The antibody Fv studied here covers a patch on a toxin from Pseudomonadota that comprises a helix with charged side chains, the loop after it and the exposed edge of a strand. Every structure and every effect on binding below comes from computation, not experiment.

Target sequence: MGIGLAECAEAIREGRLLDQLESTNYPGQKIAVVEHNGYAFAVPYVENDEEIFLKTAFPSRKLTRKYLRN

Starting Fv: VH: QVQLVQSGAEVKKPGASVKVSCKASGYTFTSYQIHWVRQAPGQRLEWMGDIYSSSGNTGYNQKFKGRVTITRDTSASTAYMELSSLRSEDTAVYYCARQYKGSLDSWGQGTLVTVSS VL: DIVMTQSPLSLPVTPGEPASISCRSRQSLRINGEPAYVAWYLQKPGQSPQLLIYKNSNRASGVPDRFSGSGSGTDFTLKISRVEAEDVGVYYCFQLLKRPPTFGGGTKLEIK

The predicted pose of the binder on its target:
Amino acid sequence: MGIGLAECAEAIREGRLLDQLESTNYPGQKIAVVEHNGYAFAVPYVENDEEIFLKTAFPSRKLTRKYLRN
Amino acid sequence: QVQLVQSGAEVKKPGASVKVSCKASGYTFTSYQIHWVRQAPGQRLEWMGDIYSSSGNTGYNQKFKGRVTITRDTSASTAYMELSSLRSEDTAVYYCARQYKGSLDSWGQGTLVTVSS
Amino acid sequence: DIVMTQSPLSLPVTPGEPASISCRSRQSLRINGEPAYVAWYLQKPGQSPQLLIYKNSNRASGVPDRFSGSGSGTDFTLKISRVEAEDVGVYYCFQLLKRPPTFGGGTKLEIK
């Protein structure tokens, strides 16, 4: 779902990053937990010294409960 | 008008804890993150951690190795930062600040914490 | 941690003259091709930091138009077109994209 990706990138630029998780399935990939409009999104990404590359963004009820409703 | 008012200066012995309060007014407290930043004498500003005021979710700088705890009381529109196992190098001015659009737009007046034997 | 290196460390300026302060990150501050936001603060003697510039180039409320910000990637600049006596203090740049958020080491502006 590409509709939320630009919004998640802006959230990260504004510092609304709730956590960074390691991906067990994809070495070198991390998962950003990003807040946007009261929801938590899982945002897989890779990075190098110069850039963060977001791959996709999807809402997560589990992460919303863990980070925003806890 | 956005205001962040912090509790007063503290003098502590090594090994003690300090808890600094930050009372917000002039905006909807639960809509914005609060950050804690310190400044030791003659040194740069150093980020300690933040909190989502609505959920209470926090993030911390690992430099403090779990010595810092950030909390809030939404009914009082107040954030708190507690630093434990104080050392002399923790002597600093401690600030709270509100996050707005990638910046810390409003800052508290600062709280001097002095750790001396 | 992202190191934000400011230059110069000390900046004596004659009133009415321009000033320029540089902030350089060791790593690019981009996300999907878009630059990270850098903010600039002034800490006047004995005071808390105050926001001057947010999102690289936007002046905060009440900040005079003699202050401007620019830059992207690894290089960011704060300019003061005509320095006034009330501009004395330490200027800091700040990034929030990579955790932990970090400040530059500061630039002390003073009147000579």
């Amino acid at each position: 779902m590409g509709i939320g990706l630009a919004e998640c990138a802006e959230a990260i630029r504004e510092g609304r990053l709730l956590d960074q998780l390691e991906s067990t399935n994809y070495p070198g990939q991390k998962i950003a937990v990003v807040e946007h409009n009261g929801y938590a999104f899982a945002v897989p990404y890779v990075e190098n010294d110069e850039e963060i590359f977001l791959k996709t963004a999807f809402p997560s009820r589990k992460l919303t409960r863990k980070y925003l409703r806890n | 008008q956005v205001q962040l008012v912090q509790s007063g200066a503290e003098v502590k012995k090594p090994g003690a804890s300090v808890k600094v309060s930050c009372k917000a007014s002039g905006y909807t407290f639960t809509s914005y993150q609060i950050h804690w930043v310190r400044q030791a004498p003659g040194q740069r500003l150093e980020w300690m951690g933040d909190i989502y005021s609505s959920s209470g979710n926090t993030g911390y700088n690992q430099k403090f190795k779990g010595r810092v705890t950030i909390t809030r009381d939404t009914s009082a529109s107040t954030a708190y930062m507690e630093l434990s196992s104080l050392r002399s190098e923790d002597t600093a001015v401690y600030y709270c600040a509100r996050q707005y659009k990638g910046s810390l737009d409003s800052w508290g007046q600062g709280t001097l914490v002095t750790v001396s034997s | 941690d992202i190191v934000m290196t400011q230059s110069p460390l000390s900046l004596p300026v004659t009133p009415g003259e321009p000033a320029s302060i540089s902030c350089r990150s060791r790593q690019s501050l981009r996300i999907n091709g878009e630059p990270a936001y850098v903010a600039w603060y002034l800490q006047k003697p004995g005071q808390s930091p105050q926001l001057l510039i947010y999102k690289n180039s936007n002046r905060a409320s009440g900040v005079p138009d003699r202050f401007s910000g620019s830059g992207s990637g690894t290089d960011f600049t704060l300019k003061i077109s005509r320095v006034e006596a009330e501009d004395v203090g330490v200027y800091y740049c700040f990034q929030l994209l990579k955790r932990p958020p970090t400040f530059g080491g500061g630039t002390k502006l003073e009147i000579k």

Antibody residues carry the prefix H: (heavy chain) or L: (light chain), and target residues have none. Numbering is sequential along each chain. Each mutant is made from, and compared with, the template, meaning the best design so far.

## Mutant 1

Serine goes in place of H:Lys101, valine in place of L:Asn32 and phenylalanine in place of L:Tyr37. Judged against the template, the predicted hold is far looser. No reliable complex emerges, so the cause is uncertain. Valine lacks the amide that bonds to the Leu54 backbone, and phenylalanine lacks the hydroxyl that bonds to Glu10 and Arg13.

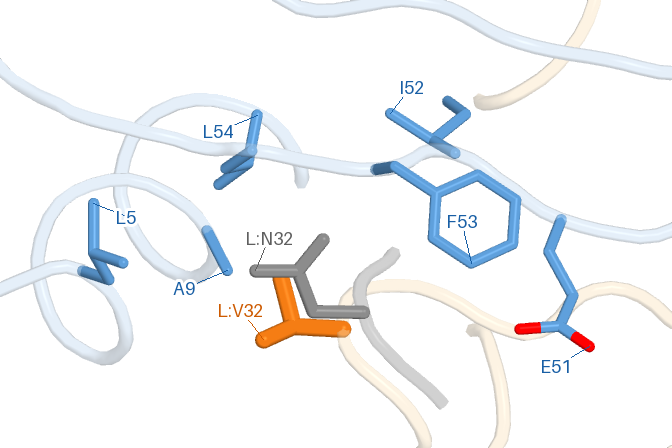
Valine (new, orange) in place of L:Asn32 (old, gray), with target residues including Glu51 to Leu54 in blue. These views use one predicted model apiece and draw its polar contacts as dashes; a bond that most other predictions lack is treated as absent in the text.

## Mutant 2

With the template as baseline, asparagine in place of H:Gln33, valine in place of H:Gln99 and valine in place of L:Asn32 sharply lower predicted affinity. The pose is again unreliable. The amides that bond to the Glu14 and Leu54 backbones are gone, which this background may not tolerate.

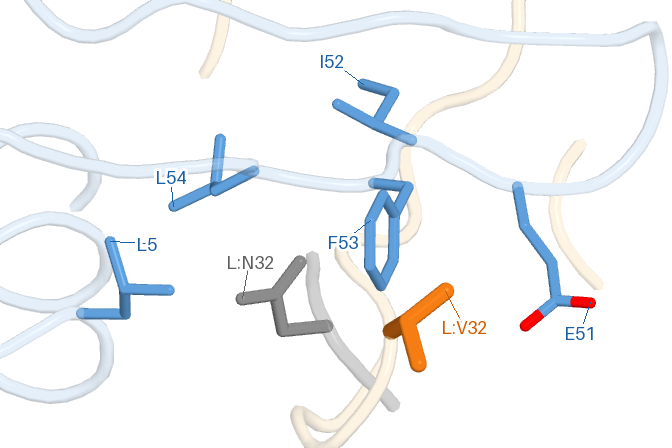
Valine in place of L:Asn32, with Glu51 to Leu54.

## Mutant 3

Leucine in place of H:Tyr52, valine in place of H:Gln99 and serine in place of H:Lys101 together favor binding in the model. Tyrosine rested on Leu18 alone, whereas leucine spreads across Leu17, Leu18 and Asp19. H:Val99 gives up the bond to Glu14, but H:Gln33 now bonds to the Gly15 and Leu17 backbones. Smaller side chains may let this target loop settle closer. This mutant becomes the template.

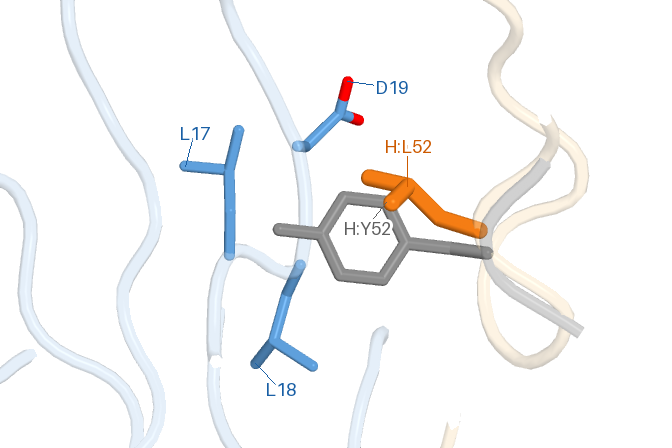
Leucine in place of H:Tyr52, with Leu17 to Asp19 and the old binder laid onto the new pose.

## Mutant 4

With asparagine in place of H:Gln33, alanine in place of H:Ser103 and phenylalanine in place of L:Tyr37, computed binding strength seems lower than the template's. The shorter H:Asn33 only grazes Gly15 and Leu17, and L:Phe37 loses Glu10 while still resting on Arg13. Position H:103 has no lasting contact either way. The lost hydrogen bonds plausibly go uncompensated.

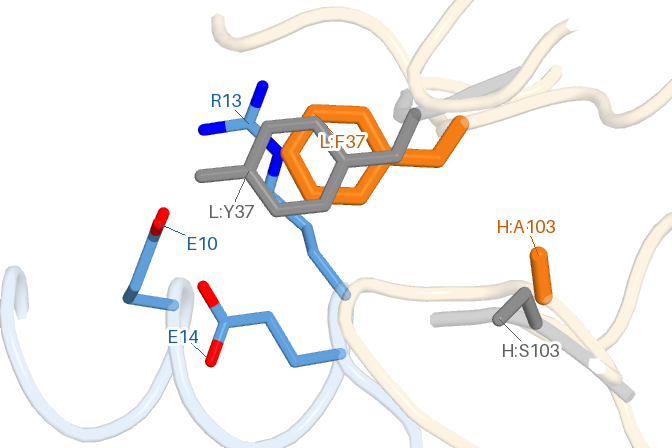
Phenylalanine in place of L:Tyr37 and alanine in place of H:Ser103, with Glu10, Arg13 and Glu14.

## Mutant 5

Introducing asparagine in place of H:Gln33, phenylalanine in place of L:Tyr37 and alanine in place of L:Asn56 greatly decreases predicted affinity. H:Asn33 keeps the bond to Gly15 but not Leu17, and L:Phe37 again loses Glu10. Position L:56 stays off the target, and the contacts do not explain the size of the drop.

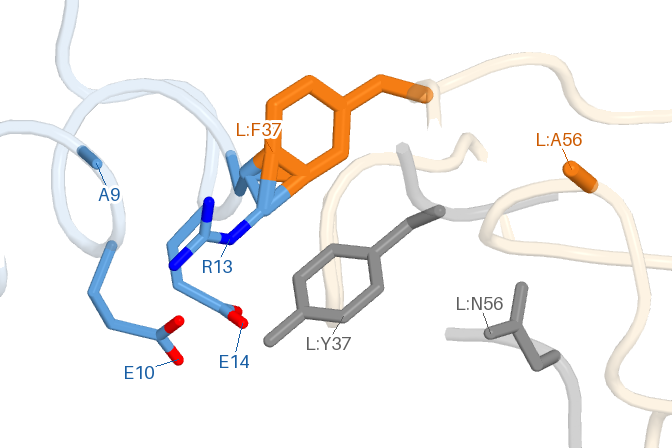
Phenylalanine in place of L:Tyr37 and alanine in place of L:Asn56, with Ala9, Glu10, Arg13 and Glu14.

## Mutant 6

The modelled effect of asparagine in place of H:Gln33, valine in place of L:Asn32 and phenylalanine in place of L:Tyr37 is positive. The pose shifts. L:Val32 gives up Leu54 to lie against Glu51 and Phe53, keeping its backbone bond to Ile52. L:Phe37 now covers Ala9, Ile12 and Arg13, while H:Asn33 bonds to the Glu14 backbone.

All three substitutions appeared in earlier, poorer mutants, so they seem to depend on their context. The shift may give the nonpolar side chains a surface that suits them. This mutant becomes the template.

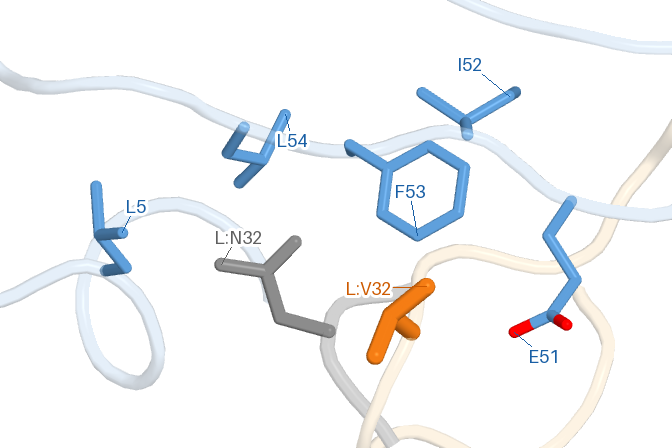
Valine in place of L:Asn32, with Leu5 and Glu51 to Leu54.

## Mutant 7

With glutamine in place of L:Ile31, tryptophan in place of L:Phe37 and threonine in place of L:Arg99, the predicted hold is much looser than the template's. No dependable pose is found. Glutamine may be too polar for Ile52 and Leu54, tryptophan too bulky for the helix, or threonine too short to reach Leu17 as arginine does.

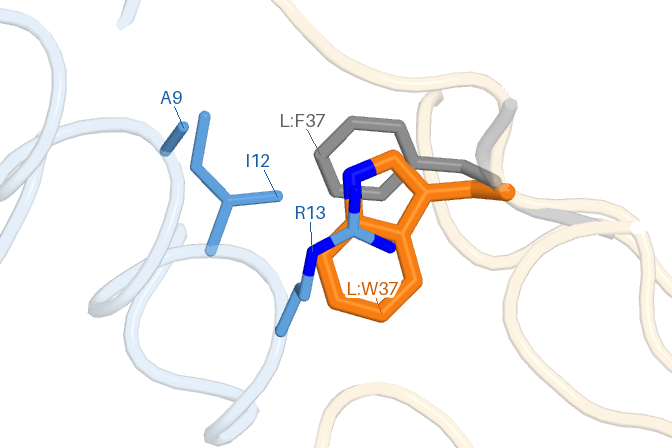
Tryptophan in place of L:Phe37, laid onto the template's pose, with Ala9, Ile12 and Arg13.

## Mutant 8

Relative to the template, tryptophan in place of H:Leu52, proline in place of H:Asn57 and aspartate in place of L:Arg30 lower computed affinity steeply. Without a trustworthy pose, the causes are conjecture. Aspartate would turn a salt bridge with Glu51 into repulsion, proline cannot donate asparagine's bond to the Tyr67 backbone, and tryptophan may crowd Leu18.

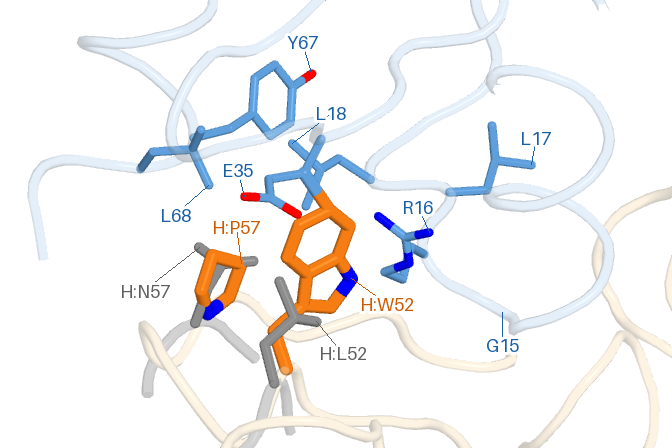
Tryptophan in place of H:Leu52 and proline in place of H:Asn57, with Leu18, Glu35 and Tyr67.

## Mutant 9

Glycine in place of H:Val99, lysine in place of H:Ser101 and asparagine in place of L:Val32 are predicted to disfavor binding strongly. Asparagine recovers Leu54, but the pose shifts, glycine loses valine's contact with Glu14, and H:Gly102 trades its backbone bond with Arg13 for one with Glu14. Restoring a local hydrogen bond apparently need not help the whole interface.

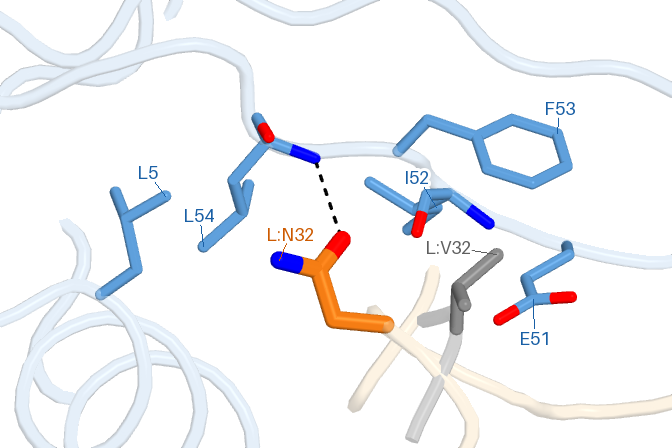
Asparagine in place of L:Val32, with Glu51 to Leu54.

## Mutant 10

With threonine in place of H:Ser53, tyrosine in place of H:Asn57 and leucine in place of L:Val38, predicted binding strength is higher than the template's. H:Tyr57 exchanges a bond to the Tyr67 backbone for packing against Leu18 and Tyr67, nonpolar partners that suit a ring. The other two positions make no lasting target contact, though they could act indirectly. This mutant becomes the template.

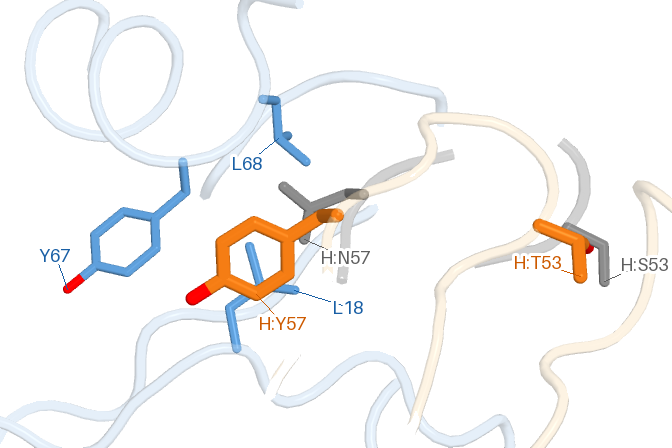
Tyrosine in place of H:Asn57 and threonine in place of H:Ser53, with Leu18, Tyr67 and Leu68.

## Mutant 11

Introducing aspartate in place of H:Leu52, aspartate in place of L:Ser28 and methionine in place of L:Phe37 markedly decreases modelled affinity. The complex cannot be placed with confidence. Repulsion is a plausible cause, since H:Leu52 touches Glu35 and L:Ser28 lies against Glu50 and Glu51. Methionine also removes the ring from the helix.

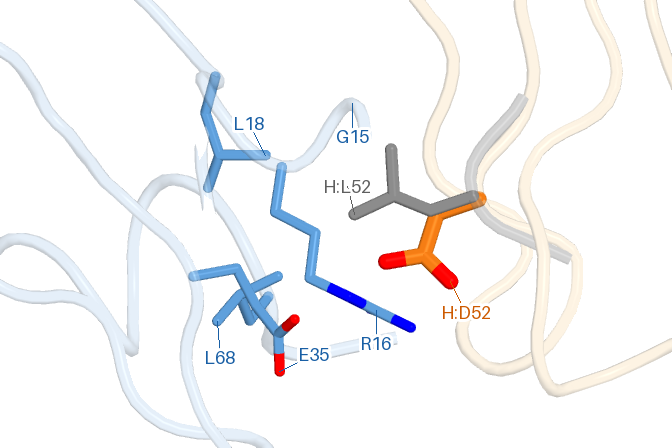
Aspartate in place of H:Leu52, laid onto the template's pose, with Leu18 and Glu35.

## Mutant 12

The predicted effect of threonine in place of H:Gly102, glutamine in place of L:Pro35 and glutamine in place of L:Ala36 is strongly negative. No credible pose results. All three original residues sit by Arg13, the glycine and proline bonding to it through their backbones. Larger side chains may crowd this spot or reshape the antibody loops.

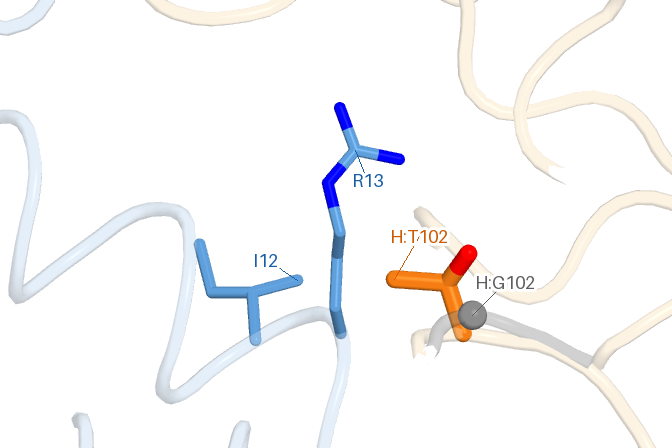
Threonine in place of H:Gly102, laid onto the template's pose, with Ile12 and Arg13.

## Mutant 13

With histidine in place of L:Ser28, tryptophan in place of L:Glu34 and glutamine in place of L:Leu96, the computed hold is far looser than the template's. Histidine reaches Glu47 and tryptophan extends from Ala9 to Leu5 and Ala6. However, serine's bonds to the Glu50 and Glu51 backbones disappear, as do those from H:Asn33 to Glu14 and Gly15. The added bulk may disturb the fit.

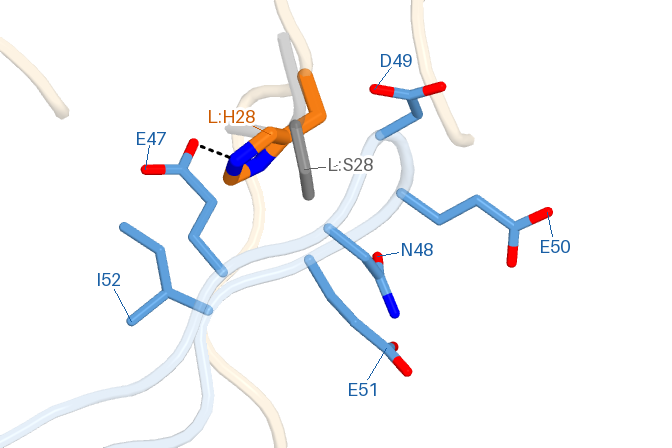
Histidine in place of L:Ser28, with Glu47 to Ile52.

## Mutant 14

Against the template baseline, aspartate in place of H:Ser31, aspartate in place of H:Asn33 and glutamine in place of L:Ala36 greatly lower expected affinity. H:Asp33 forms a salt bridge with Arg16 but cannot donate asparagine's bonds to the Glu14 and Gly15 backbones. H:Gly102 and L:Pro35 also lose contacts with Arg13. The new charge pair seems poor compensation.

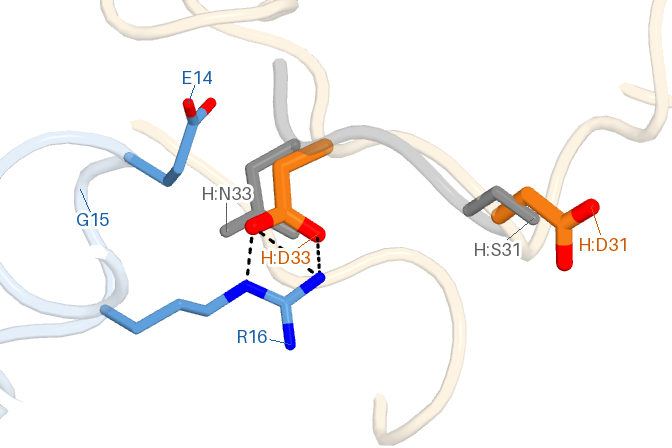
Aspartate in place of H:Asn33 and of H:Ser31, with Glu14, Gly15 and Arg16.

## Mutant 15

Tyrosine in place of H:Leu52, glutamine in place of H:Val99 and asparagine in place of L:Val32 heavily disfavor binding in the model. These starting residues restore bonds to Glu14 and Leu54, but tyrosine misses Leu18. The pose shifts, and H:Asn33 and H:Gly102 lose their bonds to the target backbone. As in mutant 9, the older residues seem to suit a different pose.

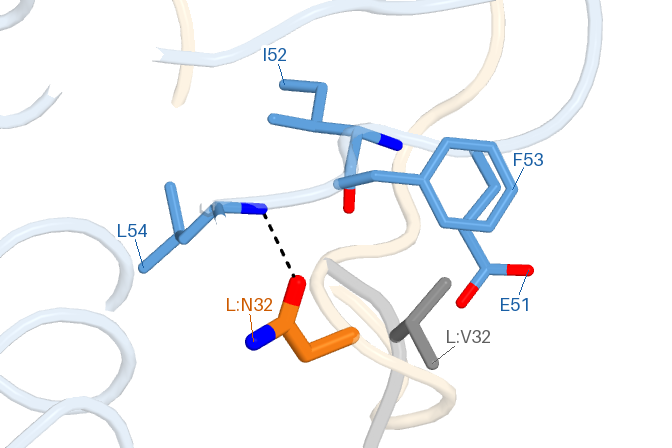
Asparagine in place of L:Val32, with Glu51 to Leu54.

## Mutant 16

With asparagine in place of H:Asp50, tyrosine in place of H:Gly102 and proline in place of L:Val32, predicted binding strength is far below the template's. The antibody takes a different pose, with none of these positions in lasting contact. Proline has no backbone NH to offer the strand at Ile52, and tyrosine probably cannot fit beside Arg13.

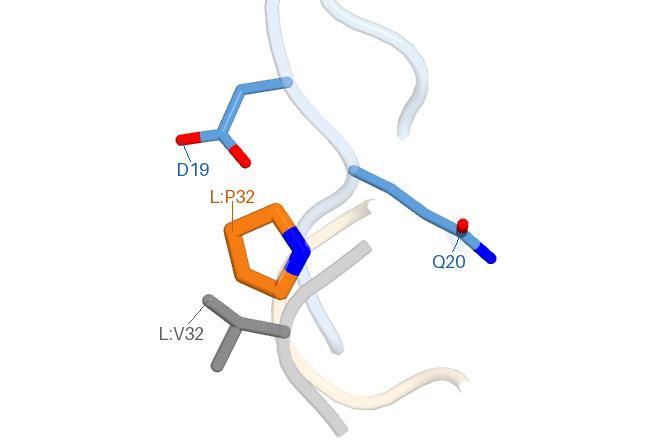
Proline in place of L:Val32, with Asp19, Gln20 and the old binder laid onto the new pose.

## What the target wants

The best design overall is mutant 10, which carries forward the substitutions of mutants 3 and 6. Its modelled interface is confident, and it is predicted to bind far better than the starting Fv.

Final Fv: VH: QVQLVQSGAEVKKPGASVKVSCKASGYTFTSYNIHWVRQAPGQRLEWMGDILTSSGYTGYNQKFKGRVTITRDTSASTAYMELSSLRSEDTAVYYCARVYSGSLDSWGQGTLVTVSS VL: DIVMTQSPLSLPVTPGEPASISCRSRQSLRIVGEPAFLAWYLQKPGQSPQLLIYKNSNRASGVPDRFSGSGSGTDFTLKISRVEAEDVGVYYCFQLLKRPPTFGGGTKLEIK

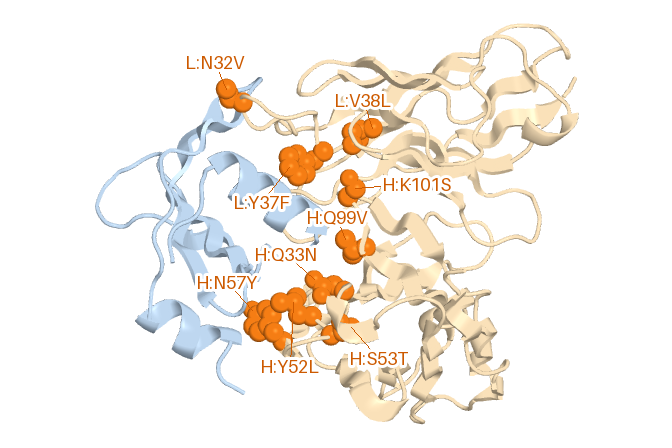
The final complex, with the target pale blue, the binder pale orange and side chains that differ from the start as orange spheres.

The predictions favor hydrogen bonds to the target's backbone, surrounded by nonpolar packing. Along the strand, L:Arg30 and L:Val32 pair with the Ile52 backbone, L:Ile31 covers Ile52 and Leu54, and a small polar L:Ser28 bonds to Glu50 and Glu51. Nearby, L:Lys98 complements Glu47.

At the helix, the preferred set is phenylalanine at L:37, proline at L:35, glycine at H:102 and a compact valine at H:99. The following loop takes hydrogen bonds from H:Asn33 and the long L:Arg99, while Leu18 suits leucine at H:52 and an aromatic ring at H:57.

The predictions argue against acidic residues facing Glu35, Glu50 or Glu51, bulk around Arg13, and proline in the strand pairing. Because substitutions were always made in groups, these preferences are inferences about combinations: valine at L:32 and phenylalanine at L:37 are favored only alongside suitable partners.